Engineer: The target is the 50S ribosomal protein L14e from an Altiarchaeales archaeon: MVAGSNPVGPTFGKISKNLKMIMKVGRVCRLVRGKYAGEYCVIVERLDKNFVVVDGDKIKRKKVNILHLEPLPDVIKIKKTYSSEKIKNLFRKEFLENYGK

The starting design is an 82-residue minibinder: PSLSELAFEVAENLLRDNGLPRDLRRLRREITSPRDALDFLISVLRRRGAISDDEARWANGESFERKVMVFLEVYRMQLAQQ

The predicted pose of the binder on its target:
Amino acid sequence: MVAGSNPVGPTFGKISKNLKMIMKVGRVCRLVRGKYAGEYCVIVERLDKNFVVVDGDKIKRKKVNILHLEPLPDVIKIKKTYSSEKIKNLFRKEFLENYGK
Amino acid sequence: PSLSELAFEVAENLLRDNGLPRDLRRLRREITSPRDALDFLISVLRRRGAISDDEARWANGESFERKVMVFLEVYRMQLAQQ
Repeated sequence: MVAGSNPVGPTFGKISKNLKMIMKVGRVCRLVRGKYAGEYCVIVERLDKNFVVVDGDKIKRKKVNILHLEPLPDVIKIKKTYSSEKIKNLFRKEFLENYGK
Repeated sequence: PSLSELAFEVAENLLRDNGLPRDLRRLRREITSPRDALDFLISVLRRRGAISDDEARWANGESFERKVMVFLEVYRMQLAQQ
């Protein structure tokens, strides 16, 4: 007897792709571990499957394990040419000023 | 809707809209906890090859609230791609 475990449609590969896109450049997150637990940040670079670089208002730009981040629905448009100062200003203006409304 | 209602809704929507009606019927019949609904969803997606073992481990490591948000966003992305 063959179990009914077969892949069922063309959208199956999209679930994995969509999961990967959650932790991508521009995603607003909350830190859940460490000294800055509870603080909000934005992903500015994806390093590999496990690590990203984040920036934020009260935190310095730093490398973080994605397991230590809680993703939010918010996404900020970031270009690679943006300085940390510009990214922090966009994060404050586009997210922090509107947060909780 | 409550977080609990959203958990069941997103699990059902992903199973239905990705052609997993047997797993959807099992969810409806056997799962009564919203936490178990998301755990069931992740387990089905891993078993069916829709997500990798690493992705399932990552999703399983999230709080209940974060799991709901993650899969709502996954579903929203799927709808936007249609």

Where do they meet?

Analyst: The site centres on a target helix bearing Phe12, Ile15, Leu19 and Ile22, and extends to the stretch from Ile66 to Pro73. The binder covers it with its fourth and fifth helices and nearby residues, adding salt bridges to target Lys20, Arg27 and Lys49. All structures and binding effects here are computed, and none has been tested experimentally.

Engineer: Binder Met77 rests on target Asn18 and Met21. What does histidine in its place do?

Analyst: Computed binding goes down, and the variant has no reliable pose. A rigid, polar ring may fit this spot less well than a flexible methionine.

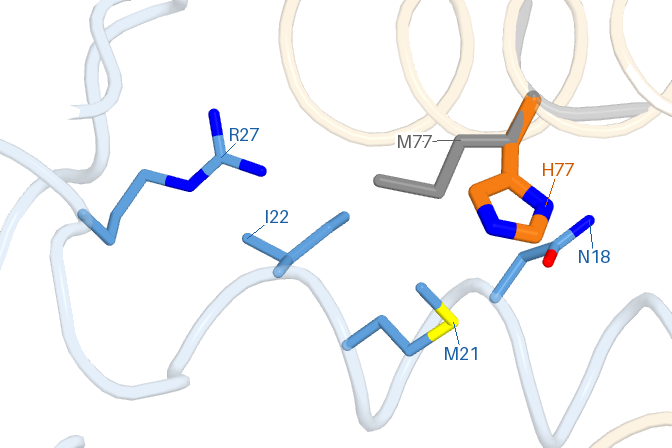
Histidine in place of binder Met77, near target Asn18, Met21, Ile22 and Arg27, with the old side chain gray, the new one orange and the target blue. In every panel, a dashed line is a polar contact in that particular model; the description keeps to bonds found in a majority of the models.

Engineer: And glutamate in place of binder Ile51, which only grazes target Ile15, Ser16 and Leu19?

Analyst: That scores far below the starting design, with no dependable placement. A charge beside this largely nonpolar patch is probably costly.

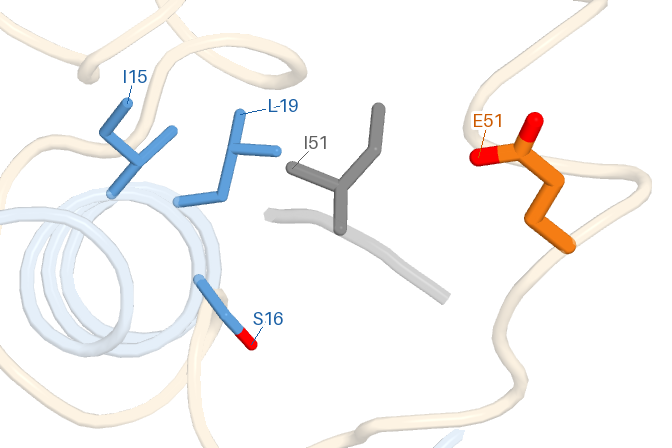
Glutamate in place of binder Ile51, near target Ile15, Ser16 and Leu19.

Engineer: Binder Arg35, in the third helix, has no steady target contact. What about aspartate there?

Analyst: Predicted affinity is much higher, making this the best design so far. Asp35 has no steady contact either. Elsewhere, binder Glu62 gains a salt bridge to target Arg33, and binder Glu65 settles against target Glu70 despite their like charges. Binder Ala50 loses its backbone hydrogen bond to target Ser16, and binder Met69 leaves target Leu72 and Pro73. These changes don't clearly explain the gain. Aspartate might stabilize the start of its helix, or suit a lysine-rich target.

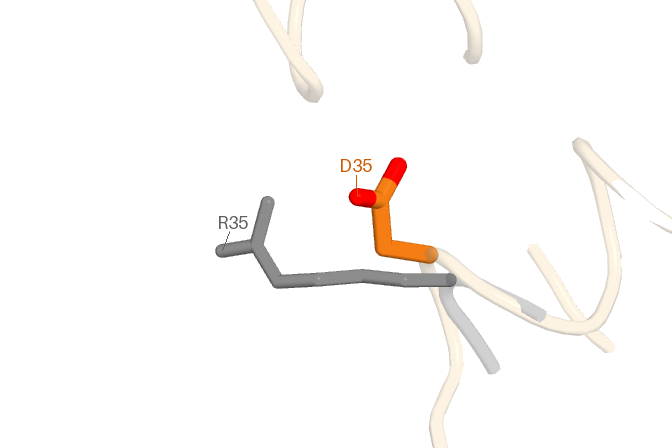
Aspartate in place of binder Arg35, with no target residue close enough to show.

Engineer: Keeping Asp35, what about tyrosine in place of the binder's Asn18, which lies against target Phe12?

Analyst: Computed binding drops steeply, and the pose is uncertain. The large ring may lack room beside Phe12.

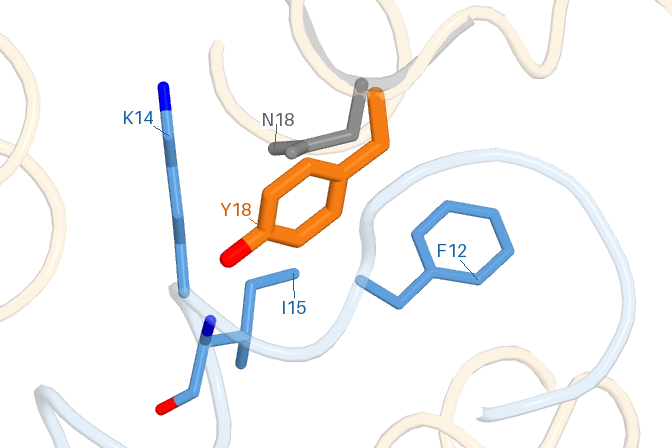
Tyrosine in place of binder Asn18, near target Phe12, Lys14 and Ile15.

Engineer: Binder Met77 now touches target Asn18, Met21 and Ile22. How does valine compare?

Analyst: It is far inferior by the score, with no trustworthy pose. Valine is nonpolar but short and branched, so reach seems to matter too.

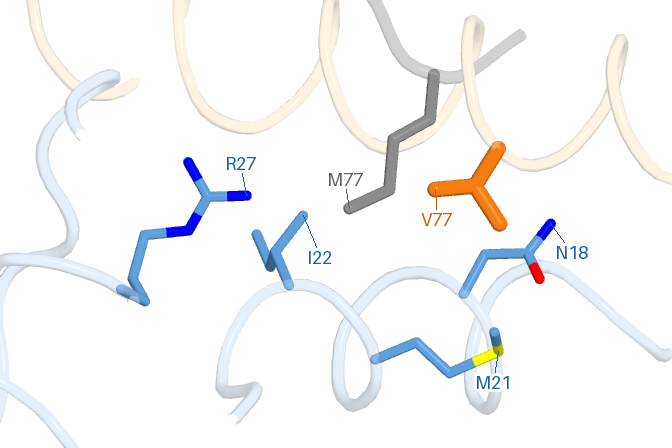
Valine in place of binder Met77, near target Asn18, Met21, Ile22 and Arg27.

Engineer: Binder Val74 sits on target Leu19. Suppose it becomes histidine?

Analyst: Predicted affinity is much lower, and no clear binding arrangement emerges. A bulkier, polar residue probably crowds the target helix.

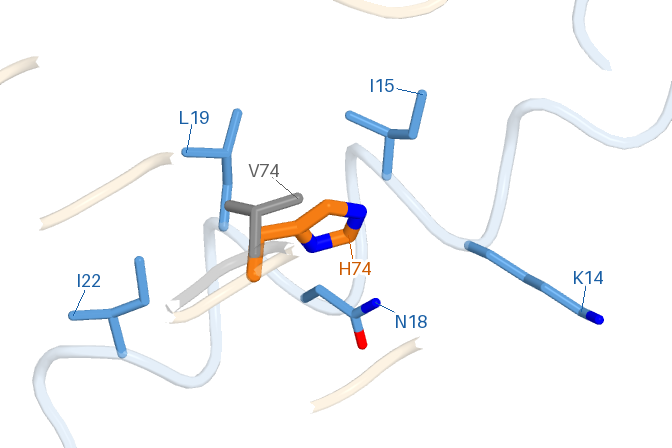
Histidine in place of binder Val74, near target Ile15, Asn18, Leu19 and Ile22.

Engineer: What about methionine in place of binder Val70, which contacts target Pro71?

Analyst: The variant scores far below the best design so far and has no settled pose. Both residues are nonpolar, so the extra length is the likely problem.

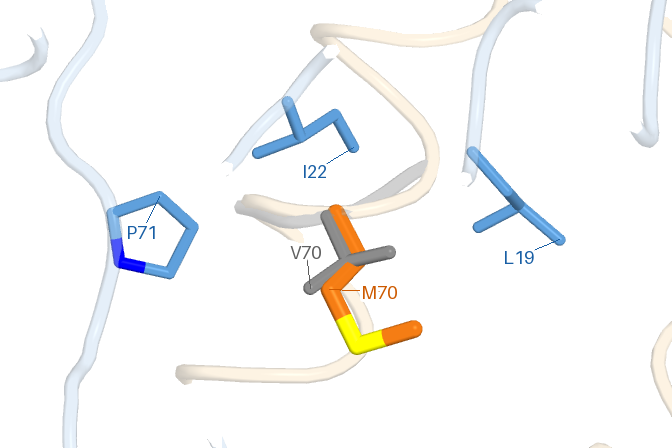
Methionine in place of binder Val70, near target Leu19, Ile22 and Pro71.

Engineer: Binder Leu20 just brushes target Phe12. What happens with asparagine?

Analyst: Computed binding goes down sharply, leaving the placement unclear. So light a contact hardly explains that, though the leucine may support its own loop.

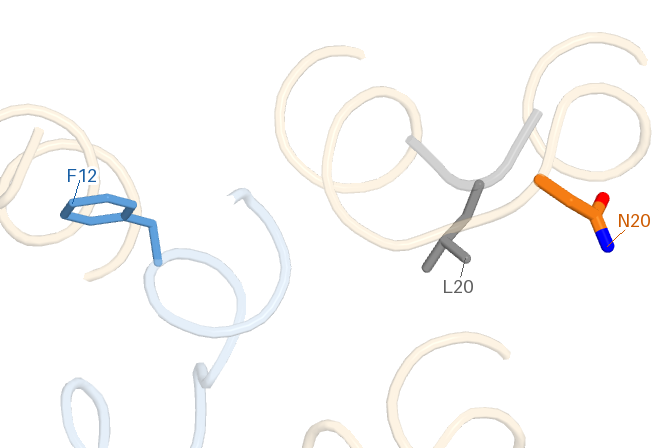
Asparagine in place of binder Leu20, near target Phe12.

Engineer: And asparagine in place of binder Met77, against target Asn18, Met21 and Ile22?

Analyst: Predicted affinity is lower. Asn77 hydrogen-bonds to the backbone of target Asn18 and still touches Met21, but misses Ile22, while binder Trp58 shifts its contacts. Taken with histidine and valine, this suggests that methionine's long nonpolar chain is worth more than a hydrogen bond here.

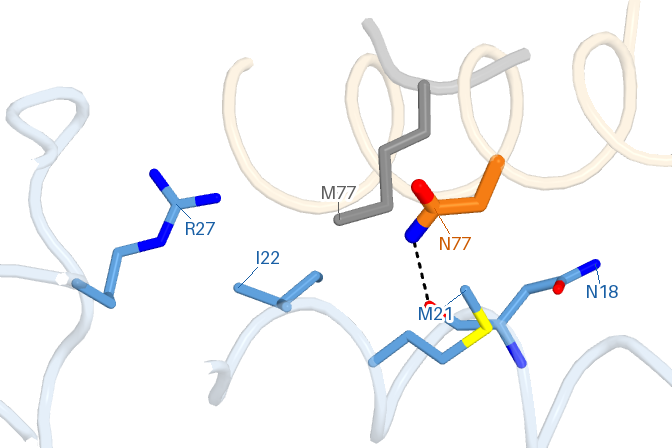
Asparagine in place of binder Met77, near target Asn18, Met21, Ile22 and Arg27.

Engineer: Binder Gly49 is in a loop and makes no lasting target contact. What does glutamate do?

Analyst: By the score it is far inferior. Glu49 finds no steady partner, and the pose shifts. The turn may need a backbone shape that glycine adopts more easily.

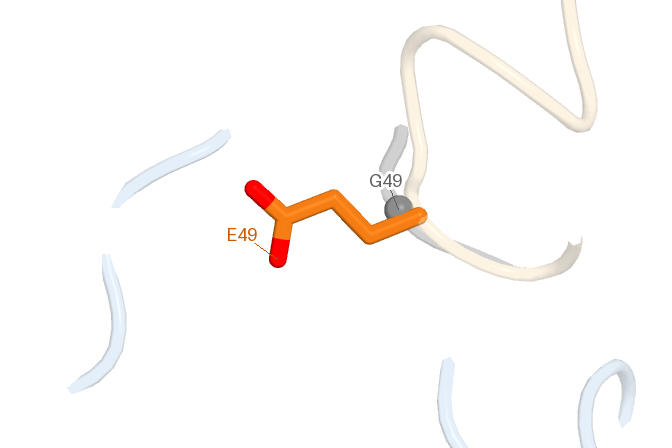
Glutamate in place of binder Gly49, with no target residue close enough to show.

Engineer: Binder Glu62 forms that salt bridge with target Arg33. How does leucine fare in its place?

Analyst: Computed binding goes up, and this becomes the best design so far. Leu62 gives up the bridge and lies against target Glu70. Binder Trp58 trades target Ile22 and Ile66 for Pro71 and a hydrogen bond to the Leu69 backbone. Binder Ala50 gains target Ile15, while binder Glu55 packs less against target Ser16. Removing a negative charge near Glu70 may help. The same surrounding shifts appear with Asn77, so they alone are unlikely to explain the gain.

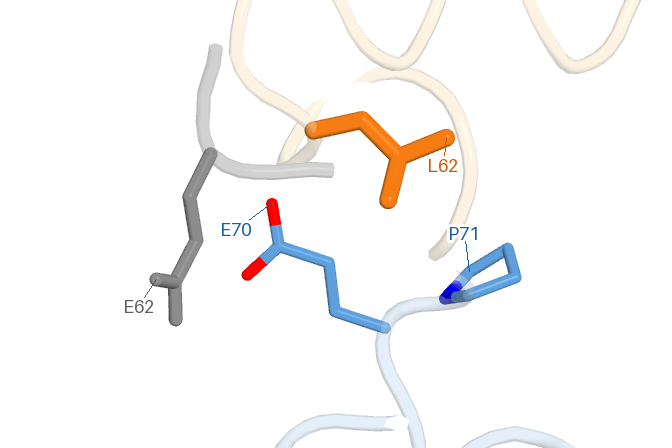
Leucine in place of binder Glu62, near target Glu70 and Pro71.

Engineer: With Asp35 and Leu62 carried forward, what about tyrosine in place of binder Ile51, which skims target Ile15, Ser16 and Leu19?

Analyst: It scores below the best design so far. Yet Tyr51 presses against those residues, and binder Asn18 reaches target Ile15, so the contacts don't explain the loss. Given the glutamate result, isoleucine may simply fit the binder's own structure best.

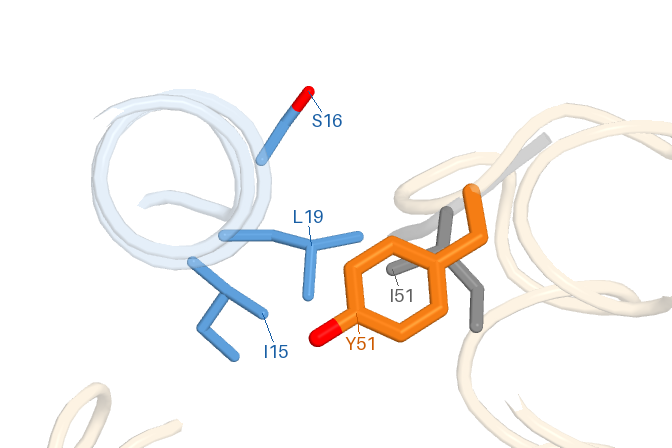
Tyrosine in place of binder Ile51, near target Ile15, Ser16 and Leu19.

Engineer: Binder Val74 now meets target Asn18 and Leu19. What if it is alanine?

Analyst: Predicted affinity is about the same, so valine stays. Ala74 keeps those contacts. Binder Phe71 takes over on target Leu19 as binder Glu55 and Trp58 leave it, and binder Glu73 pairs with target Arg27. The position apparently tolerates shrinking far better than histidine's bulk and polarity.

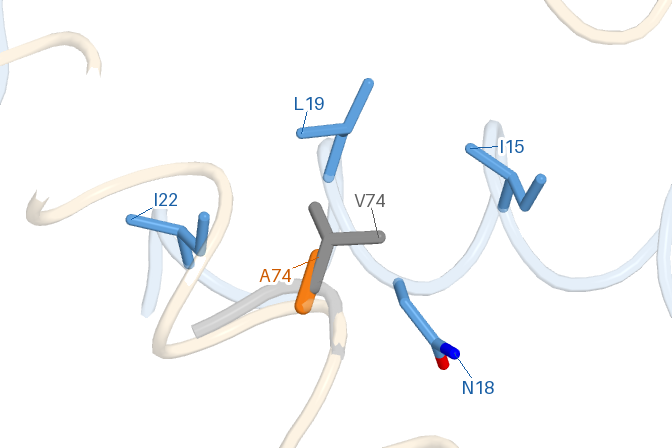
Alanine in place of binder Val74, near target Ile15, Asn18, Leu19 and Ile22.

Engineer: What about proline in place of binder Glu73, which leans on target Ile22?

Analyst: That variant is inferior by the score. Pro73 has no steady target contact, and binder Val70 and Met77 lose Ile22 as well. Proline lacks the backbone hydrogen a helix needs, so it probably distorts the fifth helix.

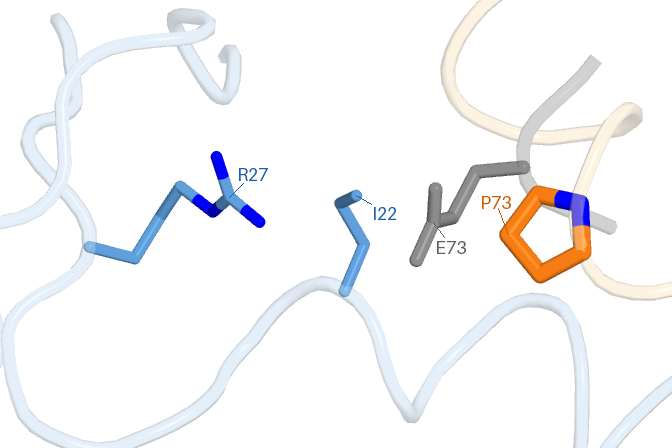
Proline in place of binder Glu73, near target Ile22 and Arg27.

Engineer: Binder Arg66 lies along target Glu70 and Leu72. What does lysine do there?

Analyst: Computed binding goes down a long way. Lys66 keeps those contacts and adds target Pro71. Amid other shifts, binder Trp58 loses its hydrogen bond to target Leu69, and binder Met77 leaves target Ile22. Arginine's broad, flat tip may hold this edge better, though the contacts hardly account for so large a drop.

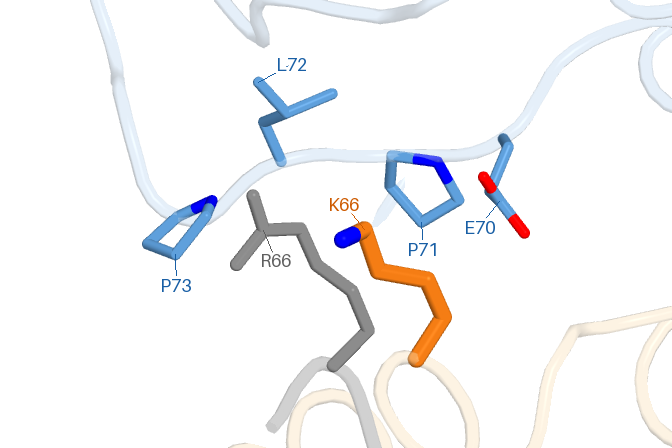
Lysine in place of binder Arg66, near target Glu70, Pro71, Leu72 and Pro73.

Engineer: And tryptophan in place of binder Gly19, which is in faint contact with target Pro7, Val8 and Gly9?

Analyst: The score is essentially unchanged, so glycine stays. Trp19 lies across target Val8, Gly9 and Pro10. That loop may be too flexible to reward the added contact.

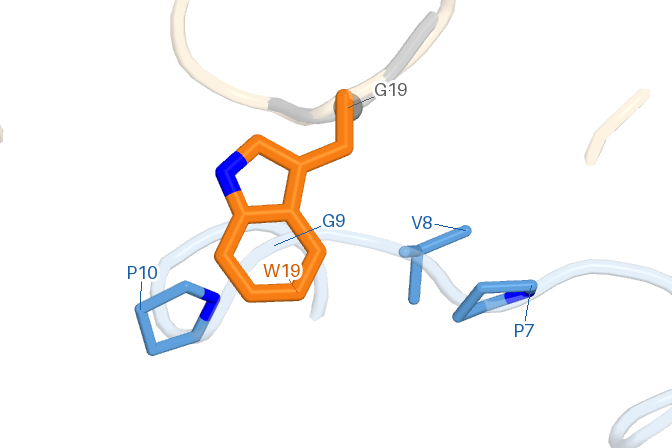
Tryptophan in place of binder Gly19, near target Pro7, Val8, Gly9 and Pro10.

Engineer: Which design is best overall?

Analyst: The one with Asp35 and Leu62, which scores far above the start and has a confidently predicted interface: PSLSELAFEVAENLLRDNGLPRDLRRLRREITSPDDALDFLISVLRRRGAISDDEARWANGLSFERKVMVFLEVYRMQLAQQ

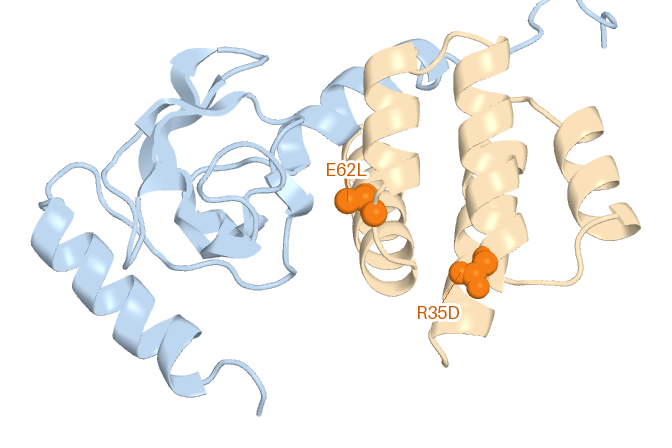
The final complex, with the target pale blue, the binder pale orange and the side chains that differ from the start as orange spheres.

Engineer: So what does this target want from a binder?

Analyst: The predictions favor close nonpolar packing along its helix. Binder Leu45, Arg48 and Ala50 cover target Phe12 and Ile15, while binder Trp58 spans target Leu19, Met23, Leu67 and Pro71. In the binder's fifth helix, the preferences are valine at 70, a small nonpolar residue at 74 and methionine at 77. Near target Glu70 and Leu72, they are leucine at binder position 62 and arginine at 66, with Met69 packing alongside.

Polar contacts border this patch. Binder Asn18 and Gln78 bond to target Thr11, binder Glu55 to target Ser16 and Lys20, and binder Gln81 to target Asn18.

Binder positions with little or no contact also count, and the predictions favor Asp35, Leu20, Gly49 and Ile51. They argue against bulkier residues at binder positions 18, 70 and 74, proline at 73, and treating lysine as equivalent to Arg66. Added contact alone does not ensure higher predicted affinity.